Reshaping a minibinder against a CinA family protein

The target is a CinA family protein from Massilicoli timonensis, or possibly one domain of it. The site is an exposed strand and the helix beside it, approached by an 89-residue minibinder.

Target sequence: MEINEKMMELVAALRRSNLHIATCESLTAGLFAAHVASIAHASQVLKGGIIAYQNEVKEQIVGVPAALIKQHGVVSSACVKAMAKAVKERFRCEIGISFSGNAGPDCLEGKPVGCVYMGIALHEECFAYELQLKGSRNAIREQCVCIGCEELLKLIKRAA

Starting binder: QSYTLRHADPKNDRVALEITVEEKDKDKDGDKETKVTVRQIGPDGSSRTLTATATSSGSGSSSSSSRSVEKLKNVSPYDSYDDILAALQ

Folding the sequences together gives this model.
């Protein structure tokens, strides 16, 4: 898998730009942060993260407004943007990344297996991404990590 | 692996870019075919589409259009159609 090479590129890009990242992970449950941490010098770029696996953790610990969850659900652009912004602010860094979605076999909120939202907060901007992924539960979680790494690289390179 | 990624506008939930990646094994040879389709959606609702296809050997060596596939996978919502087209050449 190319993920190790892409993560090395991401950590190097973050180091060169003096950027730091925090994660707010639901379905990936720390897998994104673990891949960042597997790369040498990750302590210079990874601040930490929150595993927000349950809705009440998103609300009570992360700080996603209850009204947002009621109106849009947790598998939504609105929720991942709030998650990414909140973790960026809590860890006092430049980048927050978030994941919320259905790895399966159970589905939330009437959305299919493989429907995943990702949020990226970078400085004053916040981006949402809708993913339609295929494969097993763990293949979906791994694809989230790969895509998140690639999309972060795109944003960092444009900001340079 | 096959997936679709949709970029929403940061100011609202309007989709401005859709990237579809389709990968399949070719018969017998262990080669893979990757097709990437990028659809850019303007604020007026108009859209333009670019597609690239590449075949790679089982060894992972580069093949025709593999550079174009990687360039399309790296498109962002802020890239202009003309700039993307020029970069493919």
């Amino acid at each position: 898998m190319e993920i190790n090479e892409k993560m090395m590129e991401l950590v190097a890009a973050l180091r060169r730009s003096n950027l730091h990242i925090a994660t707010c992970e639901s379905l990936t449950a720390g897998l994104f942060a673990a891949h960042v941490a597997s790369i040498a010098h990750a302590s210079q770029v990874l601040k930490g993260g929150i595993i927000a696996y349950q809705n009440e953790v998103k609300e009570q610990i992360v700080g996603v407004p209850a009204a947002l969850i009621k109106q849009h659900g947790v598998v939504s652009s609105a929720c991942v943007k709030a998650m990414a912004k909140a973790v960026k602010e809590r860890f006092r860094c430049e980048i927050g990344i978030s994941f919320s979605g259905n790895a399966g076999p159970d589905c939330l909120e009437g959305k299919p297996v493989g429907c995943v939202y990702m949020g990226i907060a970078l400085h004053e901007e916040c981006f949402a991404y809708e993913l339609q992924l295929k494969g097993s539960r763990n293949a979906i979680r791994e694809q989230c990590v790969c895509i998140g790494c690639e999309e972060l690289l795109k944003l960092i390179k444009r900001a340079a | 692996q096959s997936y679709t990624l949709r970029h929403a506008d940061p100011k609202n939930d309007r989709v401005a870019l859709e990237i579809t990646v389709e990968e399949k094994d070719k018969d017998k040879d262990g080669d893979k075919e990757t097709k990437v389709t990028v659809r850019q959606i303007g604020p007026d609702g108009s859209s333009r589409t670019l597609t690239a296809t590449a075949t790679s050997s089982g060894s992972g060596s580069s093949s025709s259009s593999s550079r174009s596939v990687e360039k399309l996978k790296n498109v962002s919502p802020y890239d202009s159609y003309d700039d993307i087209l020029a970069a493919l050449q």

The binder's first strand pairs with the target's through backbone hydrogen bonds to Ala128, Glu130 and Gln132. Further along the binder, a helix and loop reach the target's Lys154 and Arg158. Every structure and binding change here is computed, and none is measured. Each step mutates the incumbent, the best design so far.

We begin with alanine in place of Ile19, in the binder's second strand. All told, this variant is predicted to bind much more weakly. Ile19 only grazes the target's Lys154, yet the variant has no reliable pose. The contacts don't explain that, though isoleucine may support the binder's own fold.

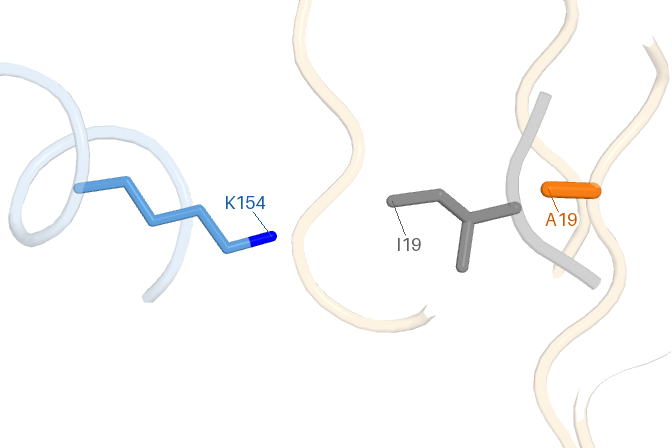
Alanine in place of Ile19 near Lys154, with the old side chain gray, the new one orange and target residues blue. In every panel, a dashed line is a polar contact in that particular model; only those that persist from model to model count as bonds in the text.

With histidine in place of Arg6, in the first strand, the modelled binder holds the target far less firmly. Arg6 meets the target's Glu130 through backbone pairing, packing and a salt bridge. Histidine is shorter and mostly uncharged, which may be why no convincing complex emerges.

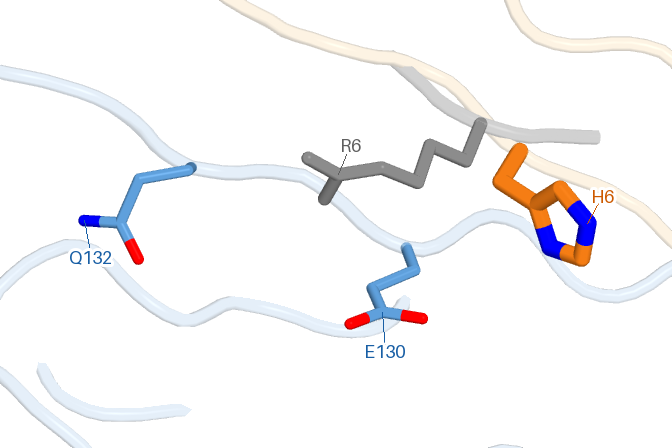
Histidine in place of Arg6, with the target's Glu130 and Gln132.

Next come asparagine in place of Arg6, glutamate in place of Lys73 and tryptophan in place of Asn74. The trio seems to hurt predicted binding badly, leaving the pose uncertain. Asparagine cannot form Arg6's salt bridge, and the other mutations alter the binder's helix where it meets the target's Lys154. Any of them could be responsible.

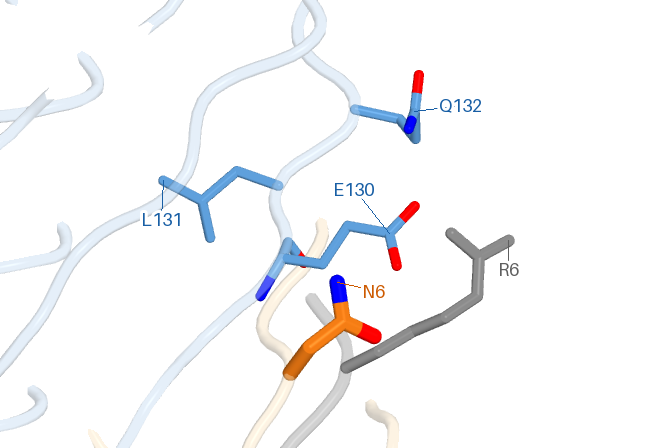
Asparagine in place of Arg6, laid onto the earlier design's pose, with the target's Glu130, Leu131 and Gln132.

In this binder, tyrosine in place of His7 greatly boosts predicted binding, and the variant becomes the incumbent. Both residues pack from the first strand against the target's Tyr129, and the larger ring may fit better. The binder's loop also gains contacts: Ser76 rests on the target's Lys154, Pro77 on Phe127, and Tyr78 hydrogen-bonds to Glu125. Arg6 loses its packing and salt bridge with Glu130, so that charge pair is apparently not essential.

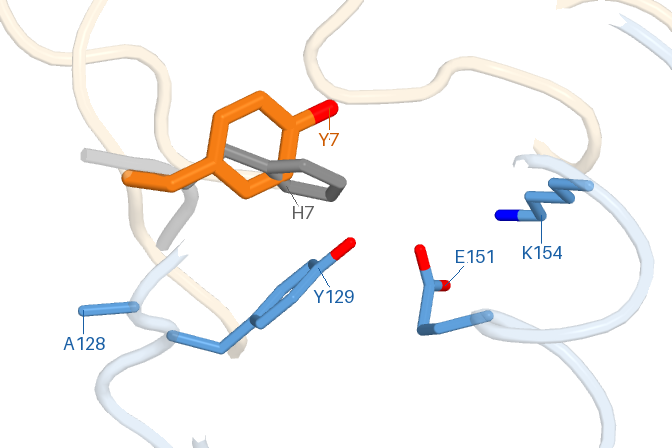
Tyrosine in place of His7, with the target's Ala128, Tyr129, Glu151 and Lys154.

The variant with arginine in place of Ser2, valine in place of Leu5 and phenylalanine in place of Lys73 is expected to bind much more weakly. In the incumbent, Ser2 hydrogen-bonds to the target's Lys134, Leu5 lies against Tyr129, Leu131 and Glu151, and Lys73 makes a backbone hydrogen bond to Lys154. Arginine might repel Lys134, but with no dependable pose the effects cannot be separated.

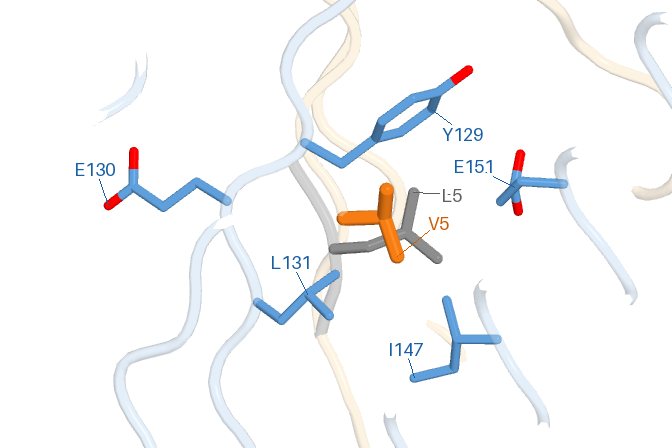
Valine in place of Leu5, with the target's Tyr129, Leu131, Ile147 and Glu151.

With valine in place of Leu5, aspartate in place of Asn74 and alanine in place of Pro77, the predicted hold is far looser and the placement unclear. Asn74 only brushes the target, while Pro77 sits against its Phe127, Tyr129 and Leu155. Trimming both leucine and proline plausibly removes useful nonpolar surface.

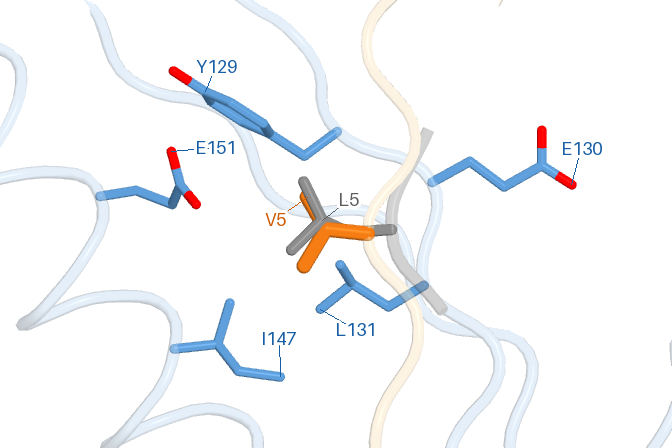
Valine in place of Leu5, beside the target's Tyr129, Glu130, Leu131, Ile147 and Glu151.

A quick pass on phenylalanine in place of Thr4 suggests a heavy loss of predicted binding, again without a trustworthy pose. Thr4 pairs with the target's Gln132 through its backbone, which phenylalanine could also do. Threonine's branched side chain favors strands, however, and a bulky ring may disturb the pairing.

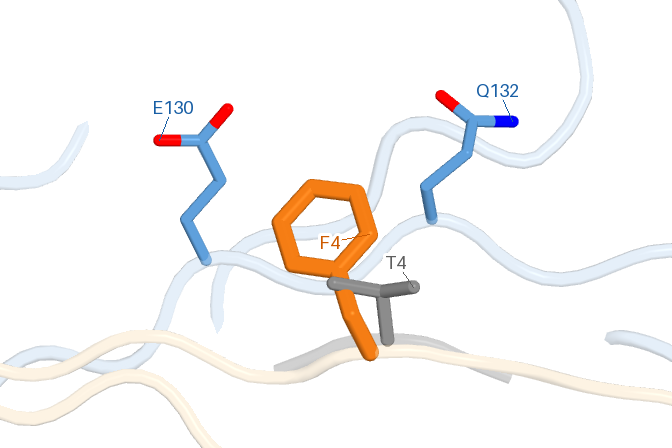
Phenylalanine in place of Thr4, with the target's Glu130 and Gln132.

On its own, valine in place of Leu5 sharply reduces computed binding. Valine still touches the target's Tyr129 and Leu131 but no longer reaches Glu151. In this incumbent, leucine's extra length seems to help span the gap between the target's strand and helix.

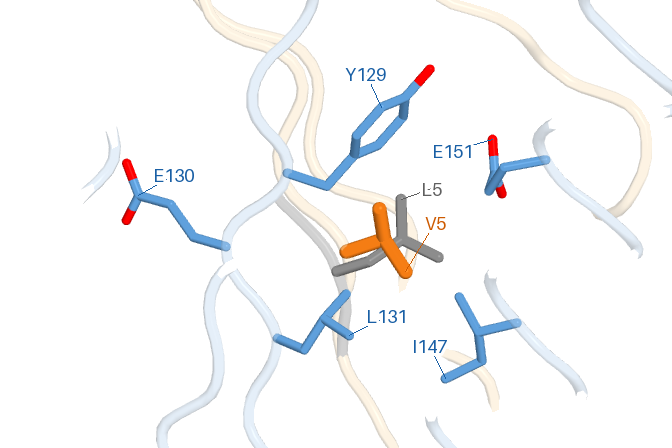
Valine in place of Leu5, facing the target's Tyr129, Leu131, Ile147 and Glu151.

The next step combines lysine in place of Arg6, phenylalanine in place of Tyr78 and glycine in place of Asp79. All told, the variant is predicted to bind far more weakly, with no settled pose. Lysine keeps the positive charge, but the binder's loop gives up the hydroxyl that bonds to the target's Glu125 and the carboxylate that pairs with Arg158. No single mutation can be blamed.

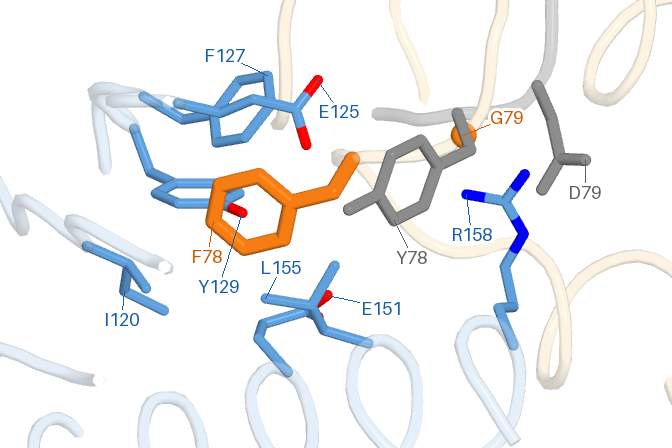
Phenylalanine in place of Tyr78 and glycine in place of Asp79, with the target's Glu125, Phe127, Leu155 and Arg158.

With methionine in place of Tyr78, the modelled grip is much weaker and the complex uncertain. Besides its hydrogen bond, Tyr78 packs against the target's Glu125, Phe127, Leu155 and Arg158. A flexible chain without a hydroxyl is probably a poor substitute in this arrangement of the loop.

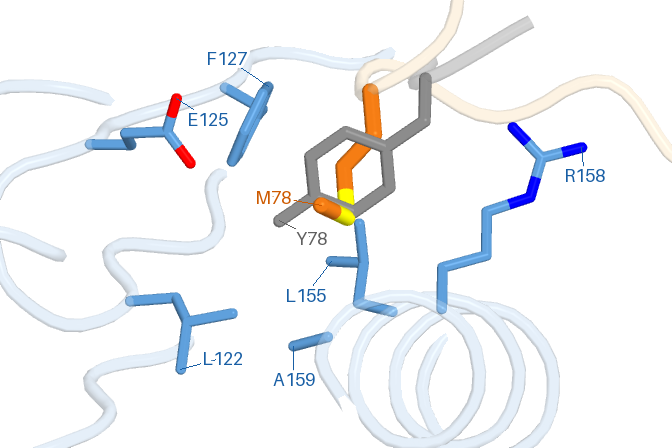
Methionine in place of Tyr78, with the target's Glu125, Phe127, Leu155 and Arg158.

Methionine in place of Leu5, lysine in place of Tyr7 and alanine in place of Lys73 together seem to hurt predicted binding severely. No credible pose remains. Losing the ring that lies on the target's Tyr129 is a reasonable suspect, though the neighboring Leu5 packing and the helix position facing Lys154 are altered too.

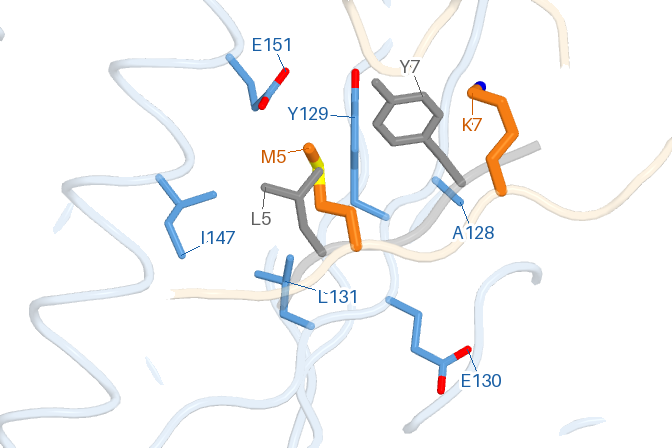
Methionine in place of Leu5 and lysine in place of Tyr7, with the target's Tyr129, Leu131, Ile147 and Glu151.

In this binder, valine in place of Leu5, leucine in place of Ala8 and aspartate in place of Tyr78 boost predicted binding, and all three pass into the new incumbent. Ala8 had no lasting contact in the previous one, whereas Leu8 pairs with the backbone of the target's Ala128 and packs against Tyr117, Ala128, Tyr129 and Glu130. Val5 now lies on the target's Leu131 and Ile147, Tyr7 hydrogen-bonds to Glu151, and Arg6 regains its salt bridge with Glu130.

Meanwhile, the binder's Asp78 makes no steady contact, and its Pro77 leaves the target's Phe127 and Tyr129. A better-seated strand may compensate for the loop's retreat, although no mutation can take sole credit. Valine, so costly alone, is accommodated in this company.

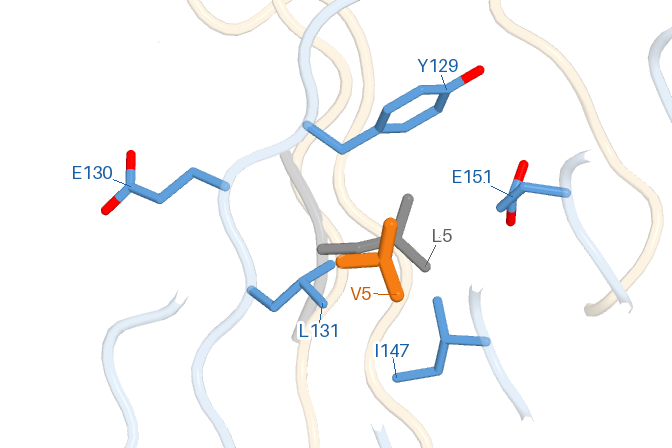
Valine in place of Leu5, among the target's Tyr129, Glu130, Leu131, Ile147 and Glu151.

The variant with lysine in place of Glu22 is predicted to bind about as well, so the incumbent stays. Neither residue at this second-strand position keeps contact with the target, which probably explains why reversing the charge matters so little.

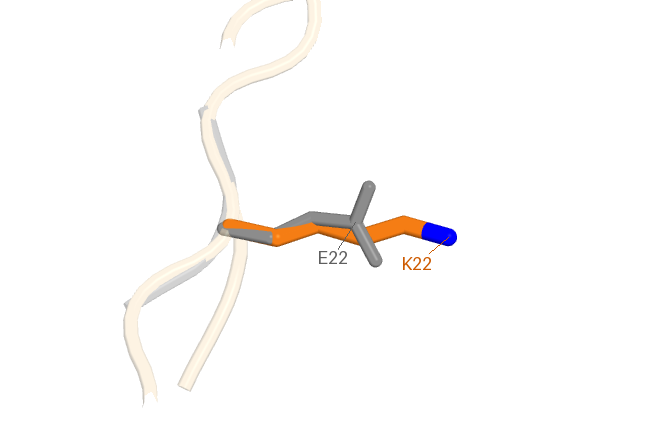
Lysine in place of Glu22, with no target residue close enough to draw.

With tyrosine in place of Asp79, the modelled binder holds the target about as firmly, and the mutation is not kept. The salt bridge to the target's Arg158 disappears, as do contacts with that arginine from the binder's Asn74 and Ser76. These links appear to add little, perhaps because water competes well for exposed polar groups.

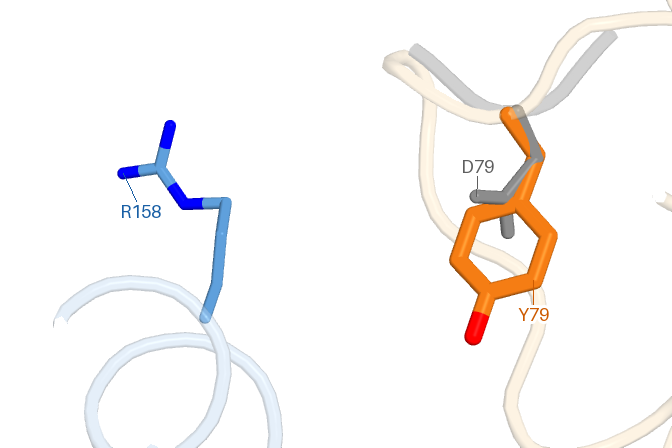
Tyrosine in place of Asp79, with the target's Arg158.

Valine in place of Leu8, glutamine in place of Val75 and proline in place of Asp78 together seem to hurt predicted binding. Gln75 keeps the backbone bond to the target's Lys154, and Pro78, like aspartate, stays clear. Val8 still pairs with and packs on the target's Ala128 but loses Tyr117, Tyr129 and Glu130. That smaller footprint is a plausible cause, though the binder's Asp13 also lets go of the target's Ser77, and some contacts with Arg158 vanish.

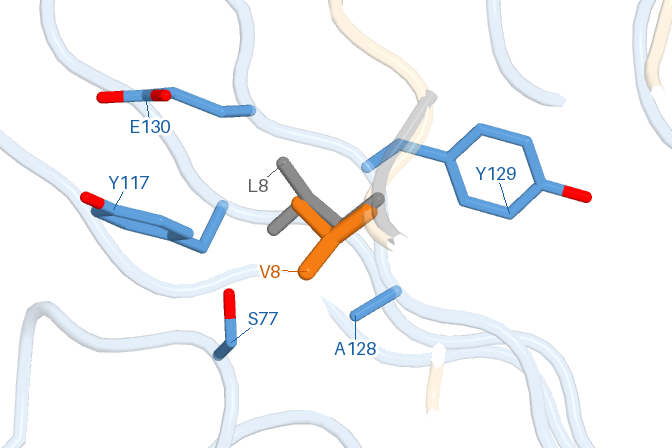
Valine in place of Leu8, with the target's Ser77, Tyr117, Ala128, Tyr129 and Glu130.

The best design therefore carries Val5, Tyr7, Leu8 and Asp78. Its modelled interface is confident, and it is predicted to bind far better than the start.

Final binder: QSYTVRYLDPKNDRVALEITVEEKDKDKDGDKETKVTVRQIGPDGSSRTLTATATSSGSGSSSSSSRSVEKLKNVSPDDSYDDILAALQ

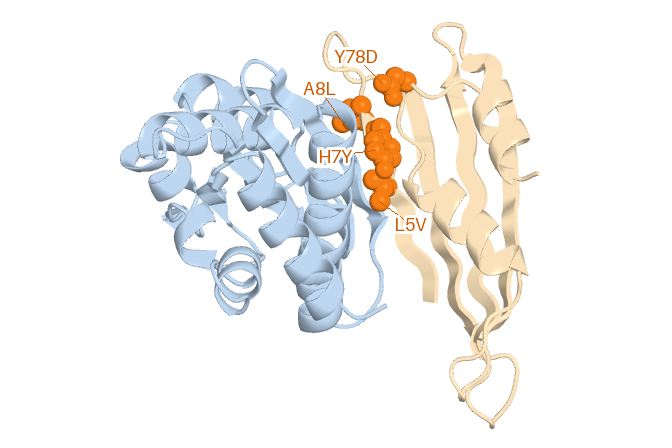
The whole final complex, with the target pale blue, the binder pale orange and side chains that differ from the start as orange spheres.

The predictions favor a binder strand paired through positions 4, 6 and 8 with the target's Gln132, Glu130 and Ala128. They prefer threonine to a bulky ring at 4, and arginine to histidine at 6. The clearest gain is tyrosine at 7, which packs on the target's Tyr129 and can hydrogen-bond to Glu151 and Lys154. Position 8 appears to suit a nonpolar side chain long enough to reach the target's Tyr117, while Tyr3 and a nonpolar residue at 5 cover Leu131, Leu133 and Ile147.

The predictions argue against shrinking the binder's Ile19, and against swapping Leu5 for valine or Tyr78 for methionine in isolation, since the best choices at 5 and 78 seem to depend on the rest of the interface. The charge at binder position 22 and the salt bridge to the target's Arg158 look negotiable.